# Designing a minibinder against the ferritin-like metal-binding protein YciE of Natronoarchaeum

Target sequence: MNDIETLEALFEHELATLYYVETELIDVLDEVTLEFRDDDLTEAFADHRDETREHARRLESVFRAVGASSRSERSSALDGVVADRQRVVEATDDPDLVDARSLAAGIEIEAIEVERYESLLRLAEELDYDDDVTEPLAENRDEDAAAKKALTAKADGSKLRKLLGKLR

Starting binder sequence: SEDDENMTLDDAIARLKEQRDATDSPKAKELYDEVIRVVEEAKAAGKDASPALLQLIVYYARMAALLLS

The two are predicted to dock like this:
């Protein structure tokens, strides 16, 4: 294990974990998109998958800007959200529960990404990195914040009422 | 967590009440009161509800409340 003893090393480690998240998320979104019963959710997740491919490419440019090779460091946070969703999906045949849990997982992942990009931008500021680093990071952060907002809007009252109906 | 995995109707009601008390939005409070009423009716009727369903009800109540706030 390499020691993380400088802000530069911390930045690169956190960048590598975000690269893991973005690249793994492409595969997760491919799978989840095929599982939605709700076409609005299918479209929203497919649109974000295309955006996530661009996020990965922007991170590769950030690696180059800091003189590092692109690499991936596992994120336990992403793996945990994926595992929690999968536990529910495997435990039910109800497509409404699958849709609801998959949408919740998408919102959770976007929230994690937004906070991680904010943290990385604060490190970049402390390191006095140029816009070759900060602009792609801010673009990814802004797109993830917009995706989170869009997905949250789809977690509306009609979906809540459908879940409540399962109690009756 | 293990508590989430074992969420009961009582647990869901308690969490919904906490969320209701934390918001200043009158419309969000009305939403939470309606959700609490439905879950309390299910409890009084002796209904079983999976922890996953209850977790999602609590989660979606919060999301819907945010849209009202």
């Amino acid at each position: 294990m390499n020691d993380i003893e400088t802000l530069e090393a911390l930045f690169e480690h956190e960048l590598a974990t975000l690269y893991y998240v973005e690249t793994e998320l492409i595969d997760v979104l491919d799978e989840v998109t095929l599982e939605f019963r709700d076409d609005d959710l299918t479209e929203a997740f497919a649109d974000h998958r295309d955006e996530t491919r661009e996020h990965a490419r922007r991170l590769e440019s950030v690696f180059r800007a800091v003189g590092a090779s692109s690499r991936s460091e596992r994120s336990s946070a992403l793996d945990g959200v994926v595992a929690d969703r999968q536990r529910v999906v495997e435990a039910t045949d109800d497509p409404d529960l699958v849709d609801a849990r998959s949408l919740a997982a998408g919102i959770e992942i976007e929230a994690i990404e937004v906070e991680r990009y904010e943290s990385l931008l604060r490190l970049a500021e402390e390191l006095d990195y140029d816009d070759d680093v900060t602009e792609p990071l801010a673009e990814n952060r802004d797109e993830d914040a917009a995706a989170k907002k869009a997905l949250t809007a789809k977690a509306d009252g009609s979906k809540l009422r459908k879940l409540l109906g399962k109690l009756r | 967590s293990e508590d989430d995995e074992n969420m009961t109707l009582d647990d869901a009601i308690a969490r919904l009440k906490e969320q209701r008390d934390a918001t200043d939005s009158p419309k969000a409070k009305e939403l939470y009161d309606e959700v609490i009423r439905v879950v309390e009716e299910a409890k009084a009727a002796g209904k079983d509800a999976s922890p996953a369903l209850l977790q999602l009800i609590v989660y979606y109540a919060r999301m819907a409340a945010l849209l009202l706030s």

Every structure and binding outcome here comes from computation, and none has been measured.

## 1. Lys47Arg + Ala61Gln

With Lys47Arg + Ala61Gln, the variant is a far poorer predicted binder than the starting design, which remains the template, the design on which replacements are made. Binder Lys47 lies in a loop and only grazes target Leu167 and Arg168, while Ala61, in binder helix 3, rests against target Leu160. The variant cannot be placed on the target with confidence. A larger, polar glutamine may fit badly against leucine, but the two replacements are not tested separately.

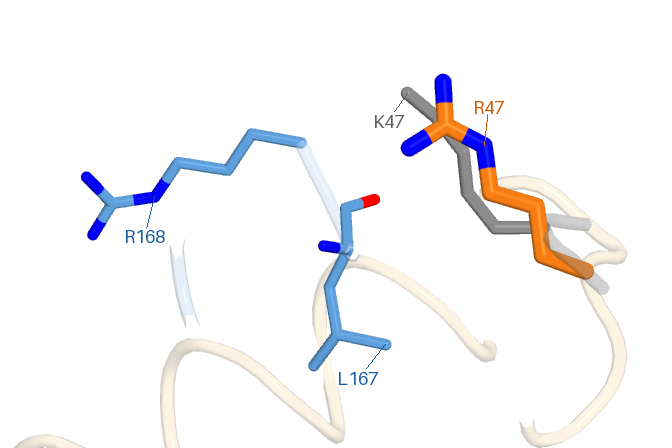
Lys47Arg, laid onto the template's pose near target Leu167 and Arg168, with the old side chain gray, the new one orange and target residues blue. Only one of the repeated predictions is pictured each time, with dashes for its possible hydrogen bonds; the text counts only contacts that most of the models share.

## 2. Asp3Asn

Asp3Asn is predicted to be tolerated, with no real gain, and the template stays. Neither side chain at this binder loop position holds a steady target contact, so removing the charge appears to matter little here.

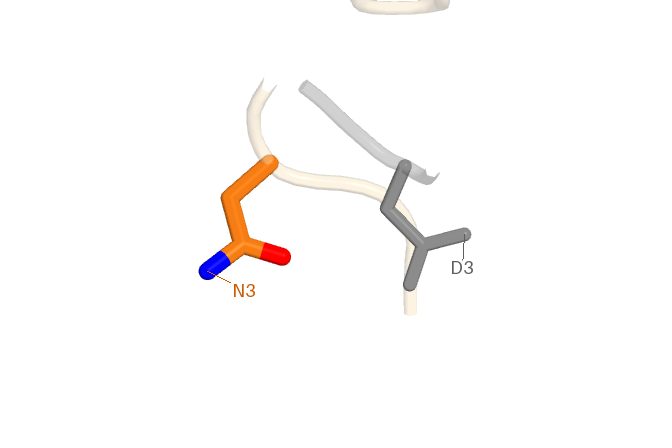
Asp3Asn, with no target residue near enough to draw.

## 3. Ala49Leu

The predicted effect of Ala49Leu is neutral, so it is not kept. In this binder loop, alanine only brushes target Leu167, whereas leucine settles against it. An added hydrophobic contact does not necessarily improve a design.

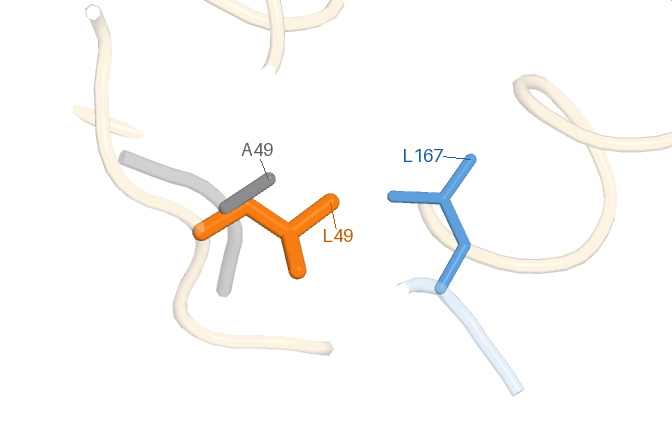
Ala49Leu beside target Leu167.

## 4. Leu9Met + Leu67Tyr

Leu9Met + Leu67Tyr leaves predicted binding about the same, and the template is unchanged. Met9, in binder helix 1, just reaches target Leu167, where leucine had no steady contact. Near the end of helix 3, Tyr67 gives up leucine's contacts with target Ala153 and Asp156, and binder Ala61 also leaves target Leu160. These contacts seem dispensable, unless the replacements offset each other.

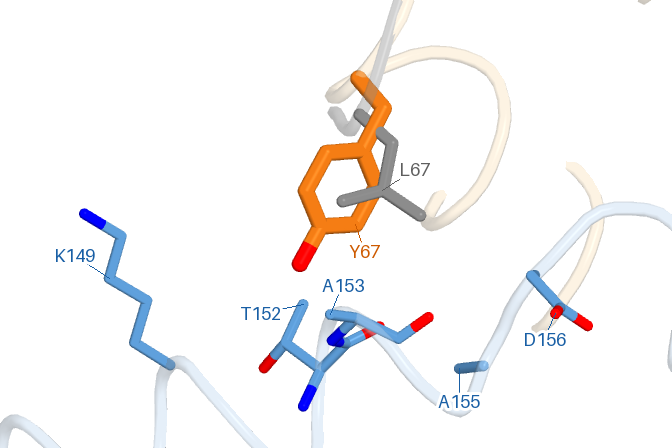
Leu67Tyr near target Thr152, Ala153, Ala155 and Asp156.

## 5. Val39Trp

Val39Trp is predicted to be severely damaging and is discarded. Valine, in binder helix 2, lightly touches target Leu167; with tryptophan, no reliable binding arrangement emerges. The large indole ring probably lacks room, so a light contact need not mean space to fill.

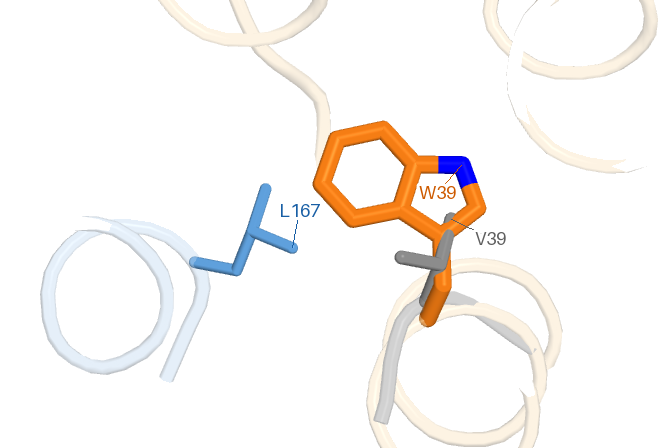
Val39Trp, laid onto the template's pose beside target Leu167.

## 6. Val39Trp + Tyr59Ala + Ala64His

By the model, Val39Trp + Tyr59Ala + Ala64His is far less likely to bind, and the template stands. In binder helix 3, Tyr59 had covered target Ala104 and Ile107, and Ala64 had skimmed target Ala155 and Leu160. Again the complex has no dependable geometry. Since Val39Trp does this alone, the other replacements cannot be judged.

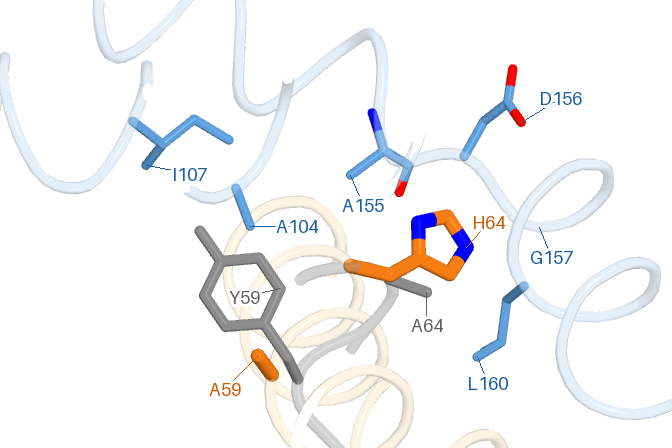
Ala64His and Tyr59Ala near target Ala104, Ile107, Ala155 and Leu160.

## 7. Tyr60Lys

Tyr60Lys has a strongly negative predicted effect and is dropped. Tyr60, in binder helix 3, hydrogen-bonds to the backbone of target Ala100 and nestles among Ala100, Leu103, Ala155, Lys159, Leu160 and Leu163. Lysine keeps the contacts with Lys159, Leu160 and Leu163, but the binder shifts and the lysine forms salt bridges with target Asp38 and Asp40. Binder Glu5 loses its salt bridge to target Arg87, and binder Ala52 and Leu56 leave target Val88 and Ala100. The new charge pairs apparently cannot replace a ring seated in a largely hydrophobic pocket.

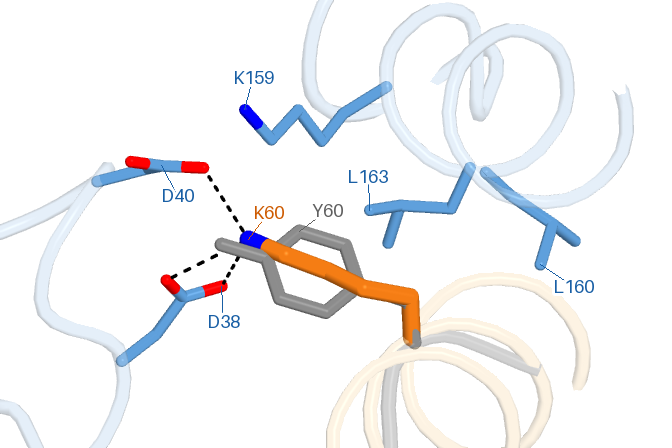
Tyr60Lys, with the old binder laid onto the new pose, near target Asp38, Asp40, Lys159, Leu160 and Leu163.

## 8. Val38Ala + Val39Phe + Tyr59Trp

Val38Ala + Val39Phe + Tyr59Trp yields a poorer predicted binder, so none is retained. In binder helix 2, Val38 had leaned on target Leu164 and Arg168, while alanine only grazes Leu164 and Leu167. Phe39 presses against target Leu167, but binder Leu53 loses that partner. Trp59 adds target Ala155 to tyrosine's contacts, and binder Glu34 gains a salt bridge with target Arg161. Disturbed packing around the target's leucines may outweigh these gains, though no single replacement can be blamed.

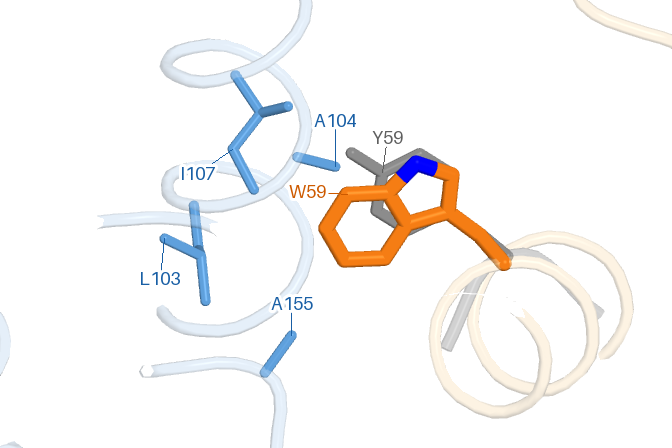
Tyr59Trp near target Leu103, Ala104, Ile107 and Ala155.

## 9. Leu56Glu + Tyr60Leu

Leu56Glu + Tyr60Leu is predicted to be damaging and is set aside. Leu56, in binder helix 3, had lain against target Ala100 and Arg101. The binder now shifts, leaving Glu56 by target Leu163 and near the like charge of Asp40. Leu60 touches target Lys154, Lys159 and Leu160 but cannot make tyrosine's hydrogen bond. Binder Tyr59 finds new partners in target Asp38, Leu41 and Asp99, while the salt bridge to target Arg87 disappears. Charge repulsion and loss of the ring could both contribute.

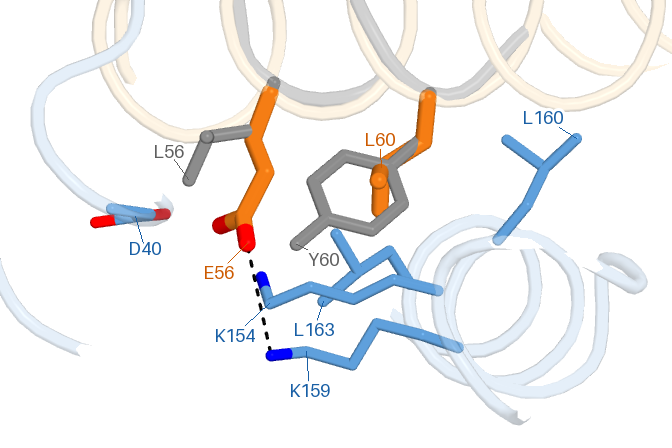
Tyr60Leu and Leu56Glu, with the old binder laid onto the new pose, near target Asp40, Lys154, Lys159, Leu160 and Leu163.

## 10. Glu5Asp + Glu34Thr + Ala42Val

Glu5Asp + Glu34Thr + Ala42Val makes a much poorer predicted binder, and the template holds. The shorter Asp5, in the binder's opening loop, no longer pairs with target Arg87. In helix 2, Thr34 loses a faint contact with target Arg168, while Val42 meets target Leu167 as alanine did. Binder Ala52 and Leu56 come away from target Val88, Ala100 and Arg101, and later helix 3 residues gain contacts with target Asp156 and Lys149. The lost salt bridge or the extra bulk at binder position 42 may have unseated one end of the helix.

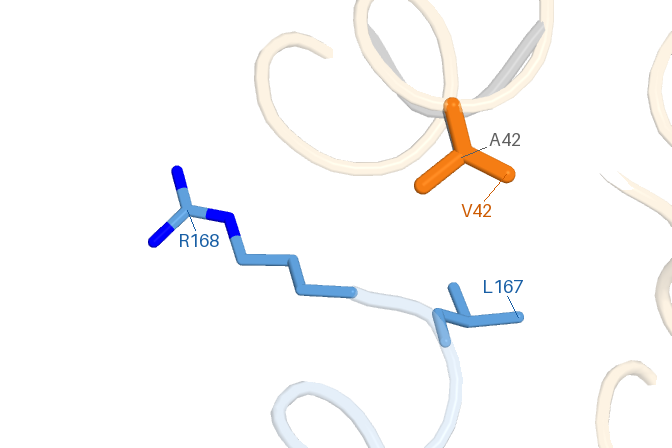
Ala42Val, with the old binder laid onto the new pose, near target Leu167 and Arg168.

## 11. Tyr60Ser

With Tyr60Ser, the model finds binding far less likely, so tyrosine stays. Of the ring's partners on the target, serine reaches only Leu160. Binder Ala52 and Met63 also lose target Val88 and Ala155. Serine has a hydroxyl but little reach; together with lysine and leucine, it suggests that this pocket needs a ring to fill it and a hydroxyl placed at its tip.

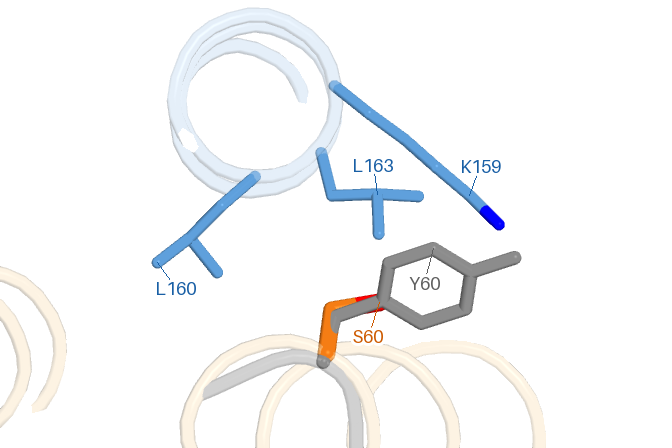
Tyr60Ser, with the old binder laid onto the new pose, near target Lys159, Leu160 and Leu163.

## 12. Leu53Phe

The predicted effect of Leu53Phe is sharply negative, and it is not adopted. In binder helix 3, phenylalanine keeps leucine's contacts with target Leu163, Lys166 and Leu167 and adds Leu97. However, binder Ala52 and Ala61 lose target Val88 and Leu160. The rigid ring may prop the helix away, though the contacts do not fully explain so large a drop.

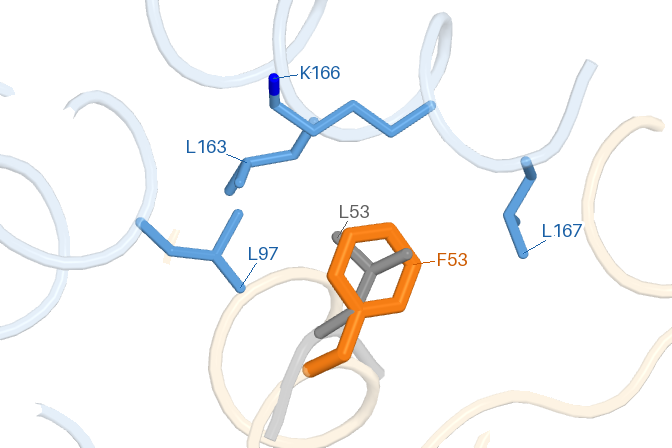
Leu53Phe among target Leu97, Leu163, Lys166 and Leu167.

## 13. Glu2Leu + Asp3Asn

Glu2Leu + Asp3Asn is predicted to be advantageous, and this variant becomes the template. Neither binder loop position had a steady target contact. Now Leu2 lies against target Arg101, whose long side chain offers nonpolar surface, and Asn3 hydrogen-bonds to target Asp84, which an aspartate would tend to repel. Because Asp3Asn alone was neutral, the gain appears to need Leu2, either by itself or by helping to position Asn3.

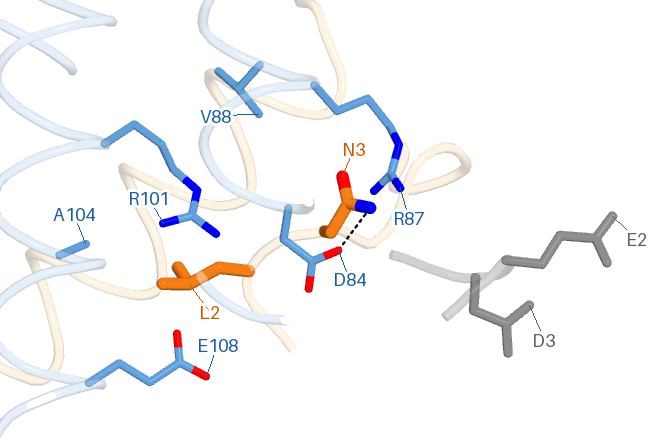
Glu2Leu and Asp3Asn, with the old binder laid onto the new pose, near target Asp84, Arg87, Val88 and Arg101.

## 14. Leu67Gln

Leu67Gln gives a better predicted binder and is carried forward. In this template, binder Leu67 touches target Ala153; glutamine instead hydrogen-bonds to the backbone of target Thr152 and Ala155. Where a target helix gives way to a loop, backbone groups are often free to pair. A flexible amide plausibly suits them better than leucine or the bulky tyrosine tried earlier.

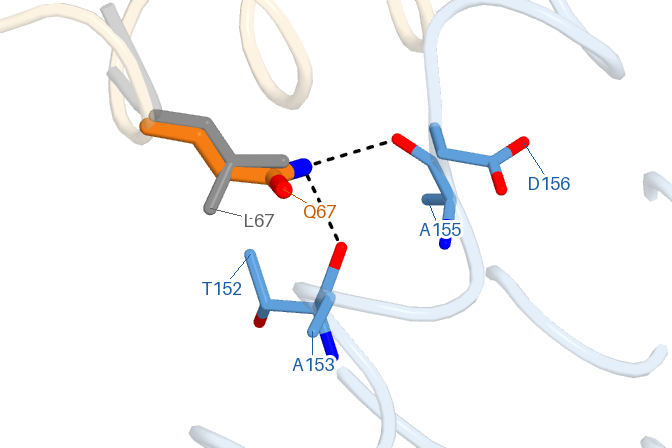
Leu67Gln near target Thr152, Ala153, Ala155 and Asp156.

## 15. Arg15Glu + Met63Ile + Ala64Asn

Arg15Glu + Met63Ile + Ala64Asn has a positive predicted effect, and all three enter the template. Position 15, in binder helix 1, has no steady target contact before or after. Ile63 meets target Thr152, where methionine met Ala155. Asn64 turns alanine's glancing contacts into hydrogen bonds with the backbone of target Ala155 and Gly157, and also touches Asp156. Meanwhile, binder Gln67 loses its hydrogen bonds. Asn64 may take over that role, but the credit belongs to the set.

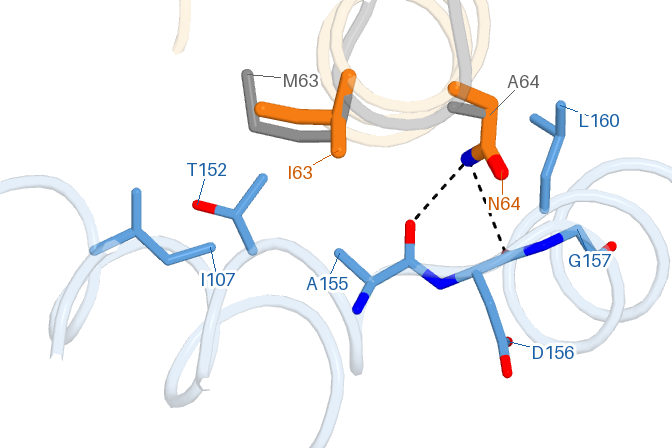
Ala64Asn and Met63Ile near target Thr152, Ala155, Asp156 and Gly157.

## 16. Leu31Phe

Leu31Phe is predicted to be tolerated but no better, so the template keeps leucine. In binder helix 2, the ring firms up a marginal contact with target Leu160, and binder Glu5 sits more snugly against target Arg87. Binder Val35, however, loses target Leu164, which may cancel the benefit.

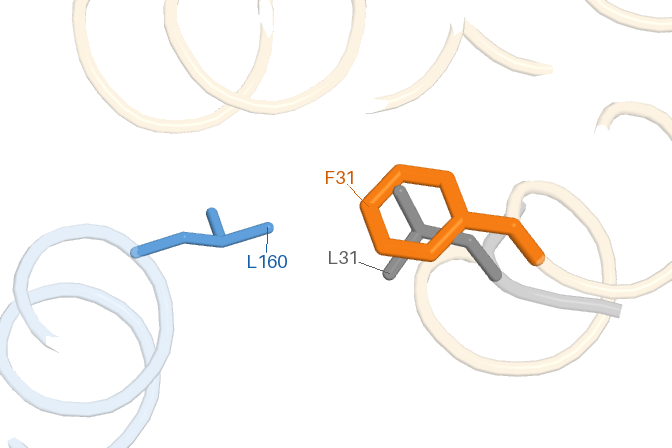
Leu31Phe beside target Leu160.

## 17. Leu2Phe + Gln19Leu + Ser69Ala

By the model, Leu2Phe + Gln19Leu + Ser69Ala is about as likely to bind as the template, which is retained. Binder Phe2 keeps target Arg101 and extends to Ala104 and Glu108. Binder positions 19, in helix 1, and 69, at the chain's end, make no steady target contact with either side chain. Position 2 seems to accept a larger hydrophobic group without profiting from it.

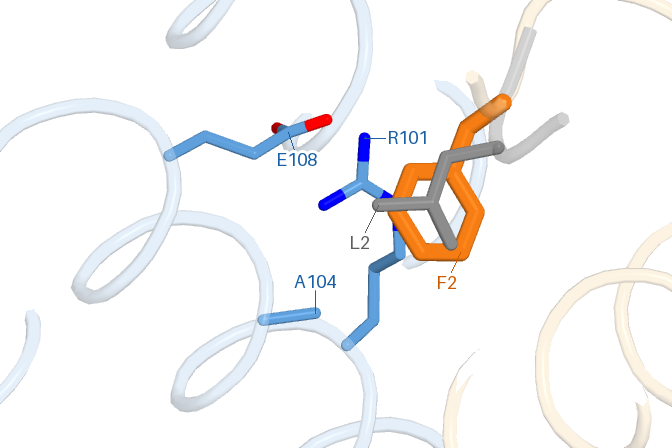
Leu2Phe near target Arg101, Ala104 and Glu108.

## 18. Ala52Tyr + Ile57Trp

Ala52Tyr + Ile57Trp is predicted to be very damaging and is rejected. In binder helix 3, Tyr52 covers target Val88 and Ala91, where alanine now only brushes Val88. Trp57 keeps isoleucine's partners, target Leu163, Leu164 and Leu167, and hydrogen-bonds to the Leu163 backbone. Binder Gln67 regains its bond to target Thr152, yet binder Val39 and Leu53 both lose target Leu167. Crowding is a plausible cause, though it cannot be pinned on either ring.

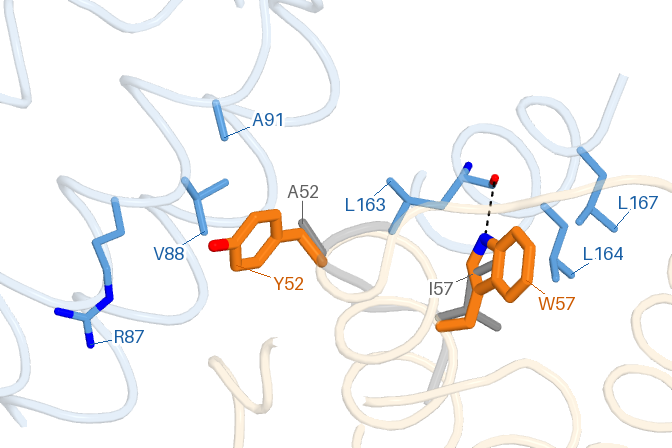
Ile57Trp and Ala52Tyr near target Val88, Ala91, Leu163, Leu164 and Leu167.

## The resulting design and what the target favors

The best design is variant 15, which carries Glu2Leu + Asp3Asn + Arg15Glu + Met63Ile + Ala64Asn + Leu67Gln. It is a far better predicted binder than the starting design, and its interface is modelled with confidence.

Final binder sequence: SLNDENMTLDDAIAELKEQRDATDSPKAKELYDEVIRVVEEAKAAGKDASPALLQLIVYYARINALQLS

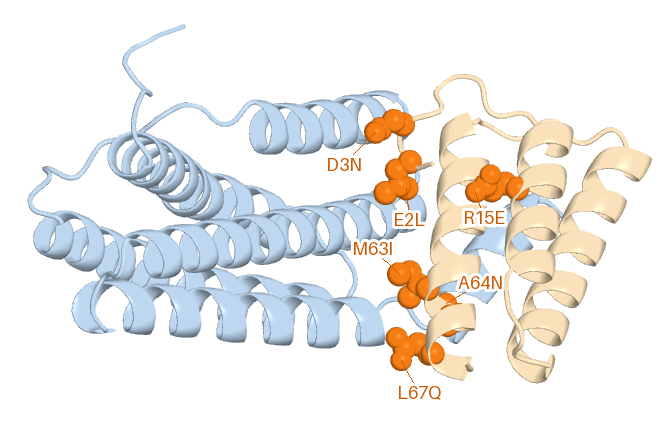
The whole final complex, with the target pale blue, the binder pale orange and side chains that differ from the start as orange spheres.

The predictions favor a compact hydrophobic center. Binder Val35, Val38, Val39, Ala42, Leu53 and Ile57 cover the target's Leu163, Leu164 and Leu167 with small or medium aliphatic side chains. Binder Leu56 spans target Leu97, Ala100, Arg101 and Leu163, and Tyr59 rests on target Ala104. Tyrosine is favored at binder position 60, where it fills a pocket and hydrogen-bonds to the backbone of target Ala100.

The modelled gains come with replacements at the edges. At one end, the predictions favor a hydrophobic binder residue 2 against target Arg101, with Asn3 beside target Asp84 and Glu5 paired with target Arg87. At the other, they favor an amide, at binder position 64 or 67, that can reach the target backbone between Thr152 and Gly157.

They disfavor replacing binder Tyr60, putting tryptophan at 39 or putting phenylalanine at 53. Less certainly, because these came in combinations, they also argue against an acid at binder position 56, a shorter side chain at 5, and large rings at 52 and 57.